Minibinder design against a DUF4325 domain-containing protein

A tyrosine on a strand of the target, a DUF4325 domain-containing protein from Pedobacter kyungheensis, meets the starting minibinder in two ways: its side chain lies against the binder's first helix, and its backbone hydrogen-bonds to a binder loop. All structures and binding outcomes here are computed, and none has been tested by experiment.

Target sequence: MDMRFTITVSLQGPGEKKTTYGRFCIGDDKNIAMEIFSRLSGKPENDSGFALIMEFFEEVMGLPVPCGRLYCALGELKENIAFISKEIFRIANLENKDIAPLS

Starting design, 71 residues: MKEEVKKILKEMQLEQYEEAKERFKSKGWEVEEDEEEGKLRARKGNRKIEIYFPIYGDEITVFAKEKIYEN

Co-folded model of the target and the binder:
């Protein structure tokens, strides 16, 4: 499976371990993956007790390397997921693989 | 909070699966579904695209993979 870049959705309560509930595999093109993550809505810092976290990872030698993190509200989560899923379809093929750049 | 996030992810997964199916059909692709694996297969000519919406325990995963069949 050629899925080097991943975006995860996780929750972390006060004093709790982070638990991942969603994982979006967005391919092996770094520029495309970085552009997708850059378009997500969220904040770089969390000021509440519960954290809804979207993280961007690159798999290097079989190990996940964190490359970015956003703290999201529930509404932002819904919008981000819809966007990521549409981008996965677009990259996979509806507009086709002749694309670089996005749009 | 946990239950709300899980609910959102499941609802979005179903919506994205149905949207993908409709988009493929509207573009003239033949669509085959494997609901047990959460897999959608689209074929057009010698191209085949598989999109996966599986659930792993409490985790929902979405990815797509293209294959080109040789005839």
């Amino acid at each position: 499976m050629d899925m080097r870049f991943t975006i995860t959705v996780s929750l972390q309560g006060p004093g709790e371990k982070k638990t991942t509930y969603g994982r979006f595999c967005i391919g092996d093109d770094k520029n495309i993956a970085m552009e997708i993550f850059s378009r997500l809505s969220g904040k770089p810092e969390n000021d509440s007790g519960f954290a809804l976290i979207m993280e961007f990872f690159e798999e290097v030698m079989g190990l996940p390397v964190p490359c970015g993190r956003l703290y999201c509200a529930l509404g932002e989560l819904k919008e981000n997921i819809a966007f990521i899923s549409k981008e996965i379809f677009r990259i996979a093929n509806l507009e086709n693989k002749d694309i670089a750049p996005l749009s | 909070m946990k239950e709300e996030v899980k609910k959102i992810l499941k609802e979005m997964q179903l919506e994205q699966y149905e949207e993908a199916k409709e988009r493929f059909k509207s573009k003239g692709w033949e669509v085959e579904e494997d609901e047990e694996e959460g897999k959608l297969r689209a074929r057009k000519g010698n191209r085949k695209i598989e999109i996966y919406f599986p659930i792993y325990g409490d985790e929902i995963t979405v990815f797509a993979k293209e294959k080109i069949y040789e005839n």

That tyrosine is Tyr21. Binder helix 1 also runs along the target's helical residues Leu77, Ile81, Ser85 and Phe89, while binder residues 60 and 62 pair with the target strand from Tyr21 to Cys25. Every change is to the binder, and each variant is compared with the template, the best design so far.

Variant 1. Met1→Phe + Arg47→Leu + Ile60→Tyr + Val62→Thr has a neutral predicted binding outlook. Phe1 covers target Leu11 and Leu74 as methionine did, and Leu47 reaches target Ile99. In the pairing loop, Tyr60 loses the backbone hydrogen bond to target Tyr21, and Thr62 loses those to target Arg23 and Cys25 while still touching target Phe24. Added nonpolar contact may offset poorer pairing. The starting design remains the template.

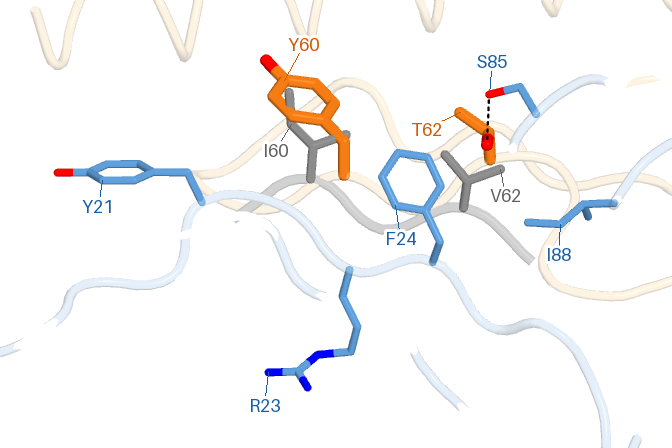
Val62→Thr and Ile60→Tyr near target Tyr21, Arg23 and Phe24, with old side chains gray, new ones orange and target residues blue. The close-ups each come from a single predicted structure, whose polar contacts are dashed; some don't hold up in repeat predictions, and the text doesn't count them.

Variant 2. For binding to the target, Gln16→Met + Asp58→Glu + Phe63→Tyr + Glu66→Ile is predicted to be beneficial. In helix 1, Met16 keeps glutamine's contact with target Ser85 and adds Phe89, whose ring suits a flexible nonpolar neighbor. Tyr63 stays against target Cys25 but leaves Met3, and Glu58 and Ile66 only graze the target. Met16 is a plausible source of the gain, though it is not isolated. This variant becomes the template.

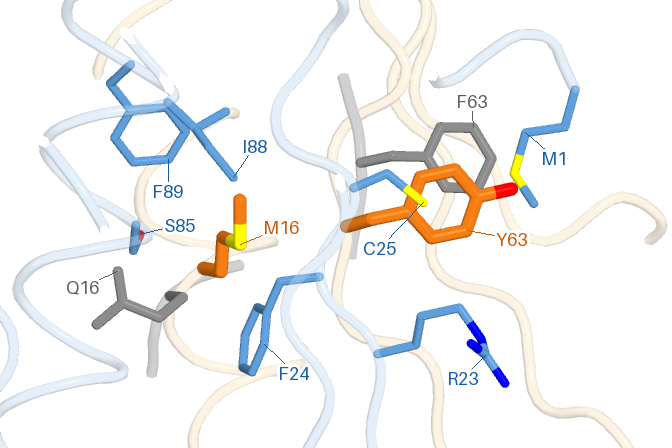
Gln16→Met and Phe63→Tyr with target Phe24, Cys25, Ser85 and Phe89.

Variant 3. With Lys2→Ile + Lys6→Arg + Glu19→Arg + Phe24→Tyr, the binder is predicted to underperform the template. Ile2 and Arg6 keep the lysines' contacts around target Tyr21, but Arg19 gives up target Phe89, and Tyr24 merely brushes target Asn93. The pose shifts, parting binder Arg23 from target Phe89 and binder Met1 from target Leu74. Poorer coverage of these hydrophobic residues may explain the decline.

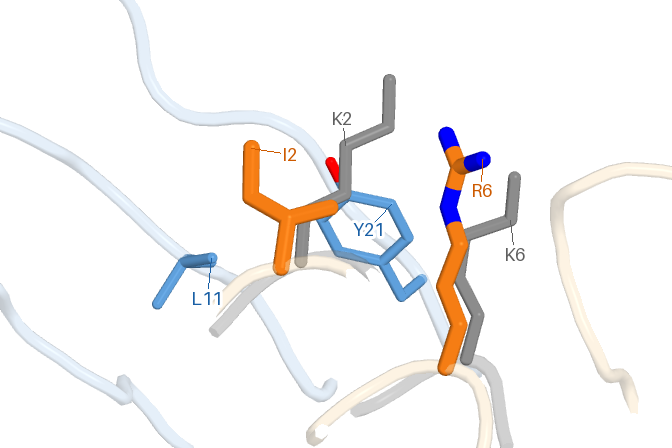
Lys2→Ile and Lys6→Arg beside target Leu11 and Tyr21.

Variant 4. In this binder, Lys27→Glu + Val62→Ser sharply reduces predicted binding. The complex cannot be placed reliably, so new contacts are unknown. Val62 lay against target Phe24, and serine lacks the branched shape that valine shares with the threonine tolerated in variant 1. Glu27 also reverses a charge near target Asn93. Either change could be responsible.

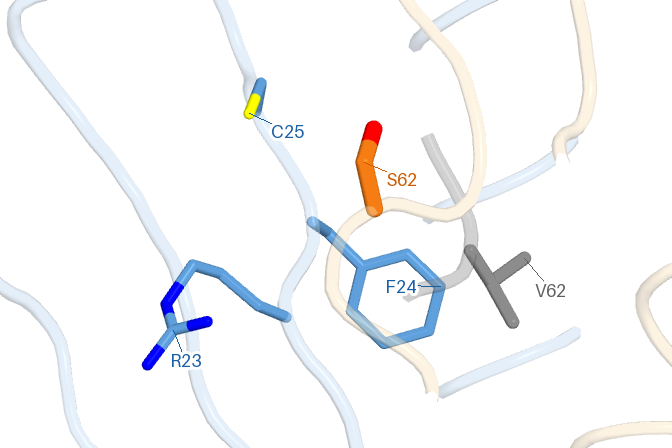
Val62→Ser beside target Arg23, Phe24 and Cys25.

Variant 5. In models of the complex, Lys25→Arg + Lys27→Arg + Glu35→Lys + Glu59→Leu binds more favorably than the template. Arg27 hydrogen-bonds to target Asn93, which lysine only skimmed. Leu59 trades a salt bridge with target Arg23 for packing along the strand from Thr20 to Arg23, and binder Thr61 now hydrogen-bonds to that arginine. An exposed salt bridge may be worth less here than a covered strand. Arg25 and Lys35 make no lasting contact with the target. All four changes enter the template.

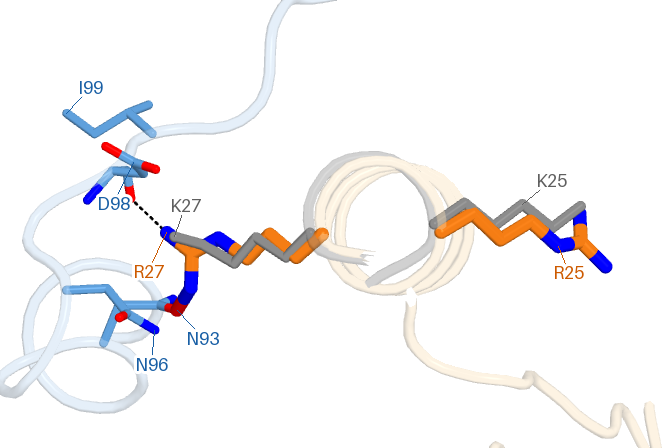
Lys27→Arg and Lys25→Arg with target Asn93, Asn96, Asp98 and Ile99, the old binder laid onto the new pose.

Variant 6. Ser26→Lys + Arg47→Glu has a positive predicted binding outlook. Neither position, in helix 1 or strand 3, holds a steady target contact before or after, so direct contacts do not explain the gain. Elsewhere, binder Met16 replaces Leu9 against target Phe24, and binder Ala64 meets target Cys25. The new charges may subtly alter how the binder sits. This variant becomes the template.

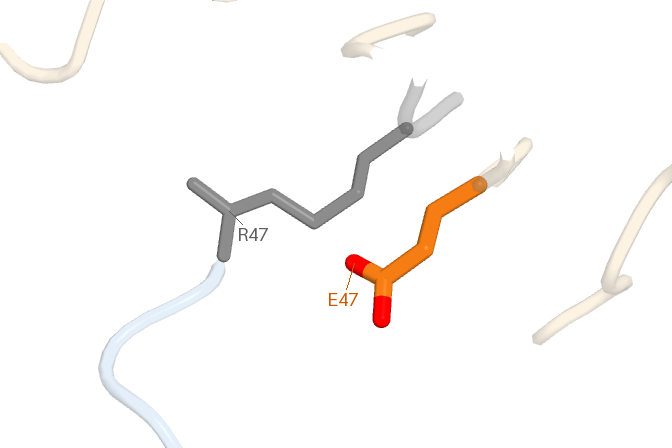
Arg47→Glu, with no target residue close enough to be drawn.

Variant 7. For binding, Glu19→Val + Arg23→Trp is predicted to be strongly detrimental. Val19 still touches target Phe89. Binder Arg23, however, spanned Phe89 and the target loop residues Ile99, Ala100 and Pro101, whereas Trp23 contacts only Asn93. The pose shifts and Met16 leaves target Phe24. A rigid indole probably cannot follow the path of arginine's long, flexible chain.

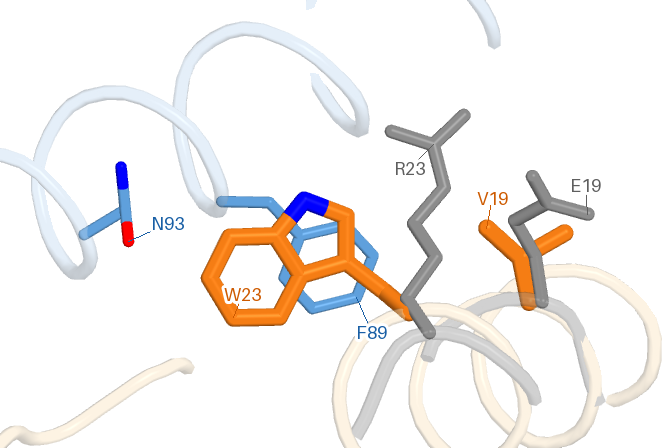
Arg23→Trp and Glu19→Val with target Phe89 and Asn93, the old binder laid onto the new pose.

Variant 8. With Lys48→Gln + Glu58→Asp + Leu59→Ile + Ile60→Val, the binder is expected to underperform the template. Gln48 stays clear of the target, and the three loop residues keep their partners from target Thr20 to Arg23. Nearby, Thr61 loses its hydrogen bond to target Arg23, the backbone bond to target Cys25 moves from Tyr63 to Val62, and Met16 leaves target Phe24. Even conservative changes seem able to disturb this loop's fit.

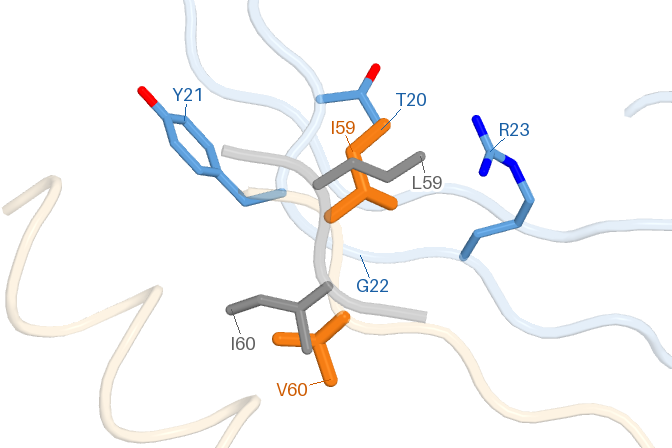
Leu59→Ile and Ile60→Val along target Thr20, Tyr21, Gly22 and Arg23.

Variant 9. In this binder, Met1→Glu + Lys6→Leu + Ala20→Ser + Phe24→Leu greatly reduces predicted binding. Met1 rested on target Leu11 and Phe50, a greasy patch that charged Glu1 hardly reaches. Polar Ser20 loosens the contact with target Phe89, and Leu24 moves from target Asp98 and Ile99 to Leu94. Leu6 keeps target Tyr21. Several nonpolar contacts weaken together, so no single change can be blamed.

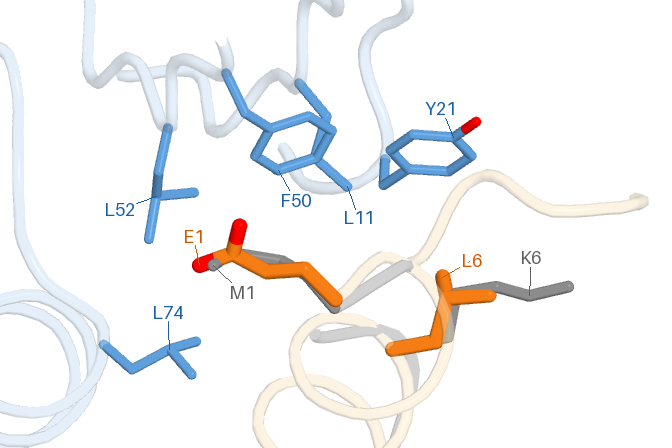
Met1→Glu and Lys6→Leu with target Leu11, Tyr21, Phe50 and Leu74.

Variant 10. In models, Lys6→Gln + Glu19→Leu + Phe24→Tyr + Ala64→Leu binds far less favorably than the template. Gln6 and Leu19 retain target Tyr21 and Phe89 respectively, but Tyr24 abandons target Asp98 and Ile99. In strand 4, Leu64 leaves target Cys25 for Ile88 and Ala92, while the hydrogen bonds from Tyr63 to target Cys25 and Thr61 to target Arg23 disappear. The extra bulk may displace the strand.

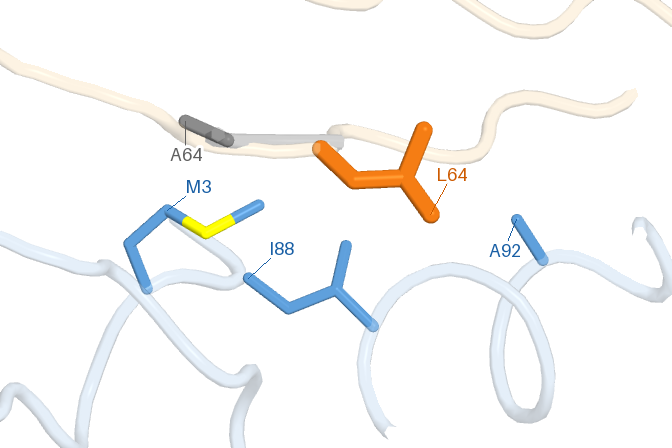
Ala64→Leu with target Met3, Ile88 and Ala92, the old binder laid onto the new pose.

Variant 11. Lys6→Leu + Ile55→Glu has a strongly negative predicted binding outlook. Leu6 touches target Tyr21 as lysine did, and loop position 55 has no stable target contact in either form. These contacts do not explain so large a drop. Further away, Leu9 leaves target Val9, Met16 leaves target Phe24, and Tyr63 loses its backbone bond to target Cys25.

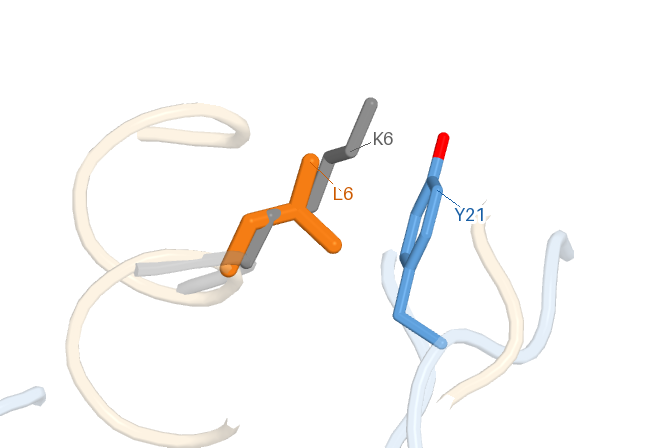
Lys6→Leu beside target Tyr21.

Variant 12. For binding, Lys2→Met + Met12→Phe + Ala20→Ser + Ile49→Leu is expected to be very detrimental. Met2 adds target Leu11, and Leu49 grazes target Ile99. In the middle of helix 1, Phe12 keeps target Ile81 and Ala82, but both it and Met16 lose target Phe24. A stiff ring may fit between the target's strand and helix less well than methionine. Ser20 again slackens the contact with target Phe89.

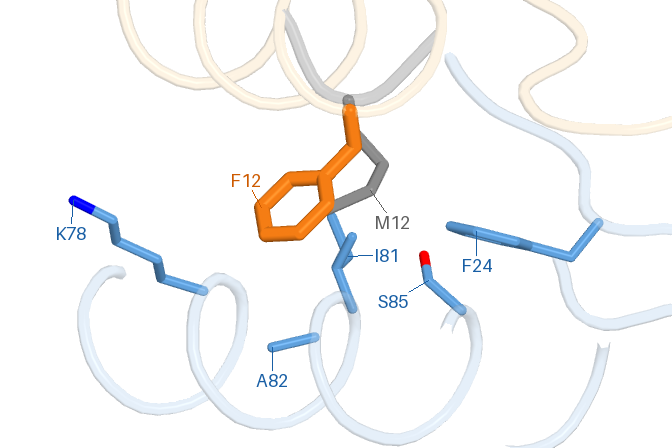
Met12→Phe with target Phe24, Ile81 and Ala82.

Variant 13. With Lys6→Leu + Tyr52→Val, the binder is predicted to fall far short of the template. Leu6 again keeps target Tyr21, and position 52 in strand 3 stays off the target. The losses are indirect: Leu9 from target Val9, Met16 from target Phe24, and Thr61 from target Arg23. Leu6 has now appeared in three poor variants, which casts suspicion on it, though removing Tyr52 could also unsettle the binder's fold.

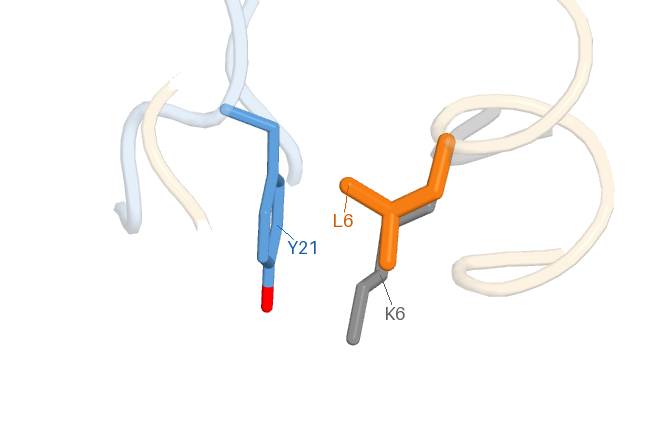
Lys6→Leu next to target Tyr21.

Variant 14. In this binder, Lys2→Arg + Glu4→Gly + Leu9→Phe + Trp29→Arg steeply reduces predicted binding. Phe9 keeps leucine's partners and adds target Phe24 and Ile81, yet neighbors Ile8, Met12 and Met16 lose target Leu77, Ala82 and Phe24 respectively, which suggests crowding. Gly4 nearly lets go of target Leu74 and may weaken the helix. Arg2 moves from target Tyr21 to Leu11, and Arg29 drops tryptophan's contact with target Asp98.

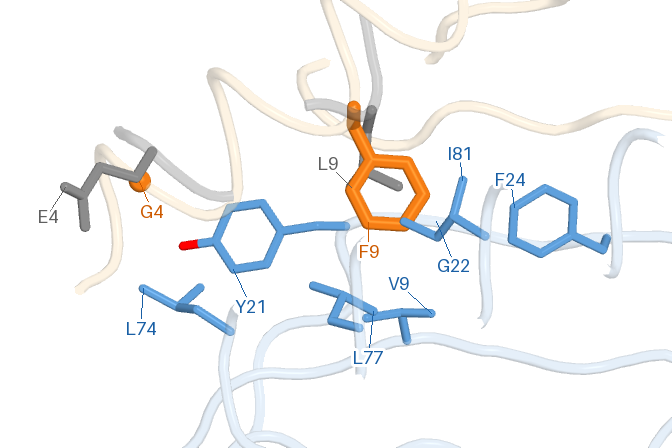
Leu9→Phe and Glu4→Gly with target Val9, Tyr21, Phe24, Leu74 and Ile81.

Variant 15. In models, Lys2→Leu + Leu9→Ile + Phe24→Tyr + Lys67→Asn binds far less favorably than the template. No trustworthy arrangement emerges. In the template, Lys2 meets target Tyr21, Leu9 fits against target Val9, Tyr21 and Gly22, and Lys67 is peripheral. Isoleucine branches closer to the backbone and may not reproduce that fit. Tyr24 also appeared in variants 3 and 10, but is never tested alone.

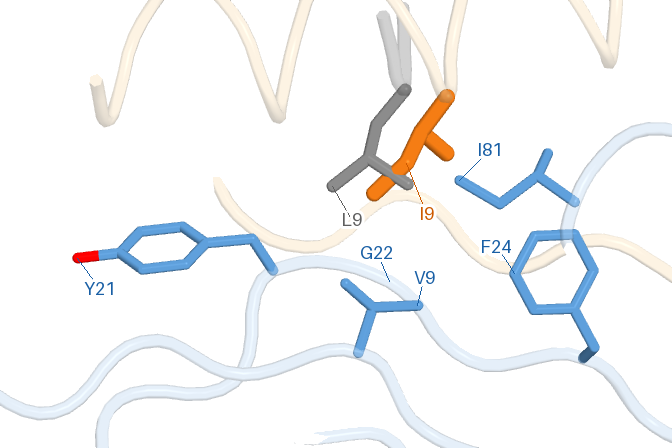
Leu9→Ile with target Val9, Tyr21 and Gly22.

Variant 16. Val5→Pro + Arg23→Glu + Arg27→Glu + Leu59→Tyr has a strongly negative predicted binding outlook. The binder's placement is uncertain, leaving only the old contacts to reason from. Proline may break helix 1 where Val5 meets target Leu11 and Leu77. Both arginines engage the target loop containing Asp98, with Arg27 bonded to the backbone of Ala100. Glutamate cannot donate that bond and may be repelled by the aspartate. Tyr59 also adds bulk against the target strand.

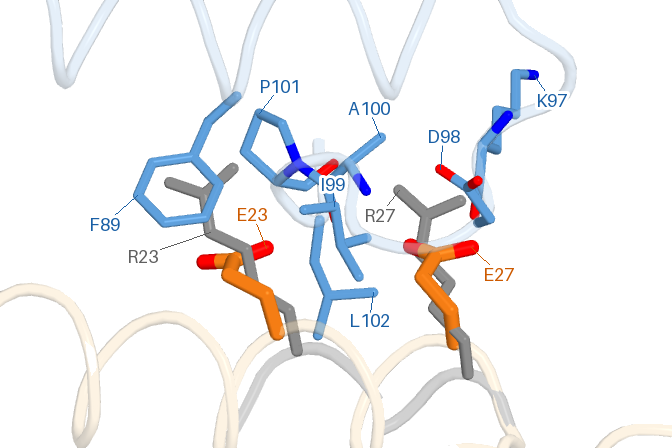
Arg27→Glu and Arg23→Glu with target Phe89, Asp98, Ile99, Ala100 and Pro101, the variant laid onto the earlier design's pose.

The best design is variant 6, which carries the changes from variants 2, 5 and 6. It is predicted to bind far better than the starting design, with a confidently modeled interface.

Final design: MKEEVKKILKEMQLEMYEEAKERFRKRGWEVEEDKEEGKLRARKGNEKIEIYFPIYGELITVYAKIKIYEN

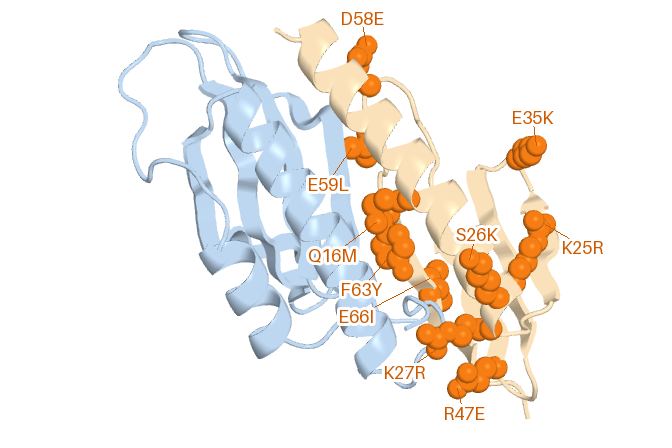
The whole final complex, with the target pale blue, the binder pale orange and side chains that differ from the start as orange spheres.

The predictions favor a binder with a closely fitted nonpolar helix face, though every variant combines changes and individual preferences remain inferences. Binder Met1, Val5, Ile8 and Leu9 cover the patch around target Leu11, Tyr21 and Leu77. Flexible Met12 and Met16 both reach target Phe24, and small Ala20 sits against target Phe89. The Met16 contact with target Phe24 disappears in variants 7 through 14, all predicted to bind worse.

Along the target strand, the predictions favor leucine at binder position 59, intact backbone pairing through Ile60, Val62 and Tyr63, Thr61 bonded to target Arg23, and a small residue at 64. Against the target loop from Asp98 to Pro101, they favor arginines at binder positions 23 and 27, with Phe24 and Trp29 alongside.

They disfavor designs with aromatic rings at binder positions 9, 12 or 23, glutamate at 1, 23 or 27, serine at 20 or 62, tyrosine at 24, or replacements for Lys6. Side chains that fit without displacing their neighbors appear to suit this site better than added bulk.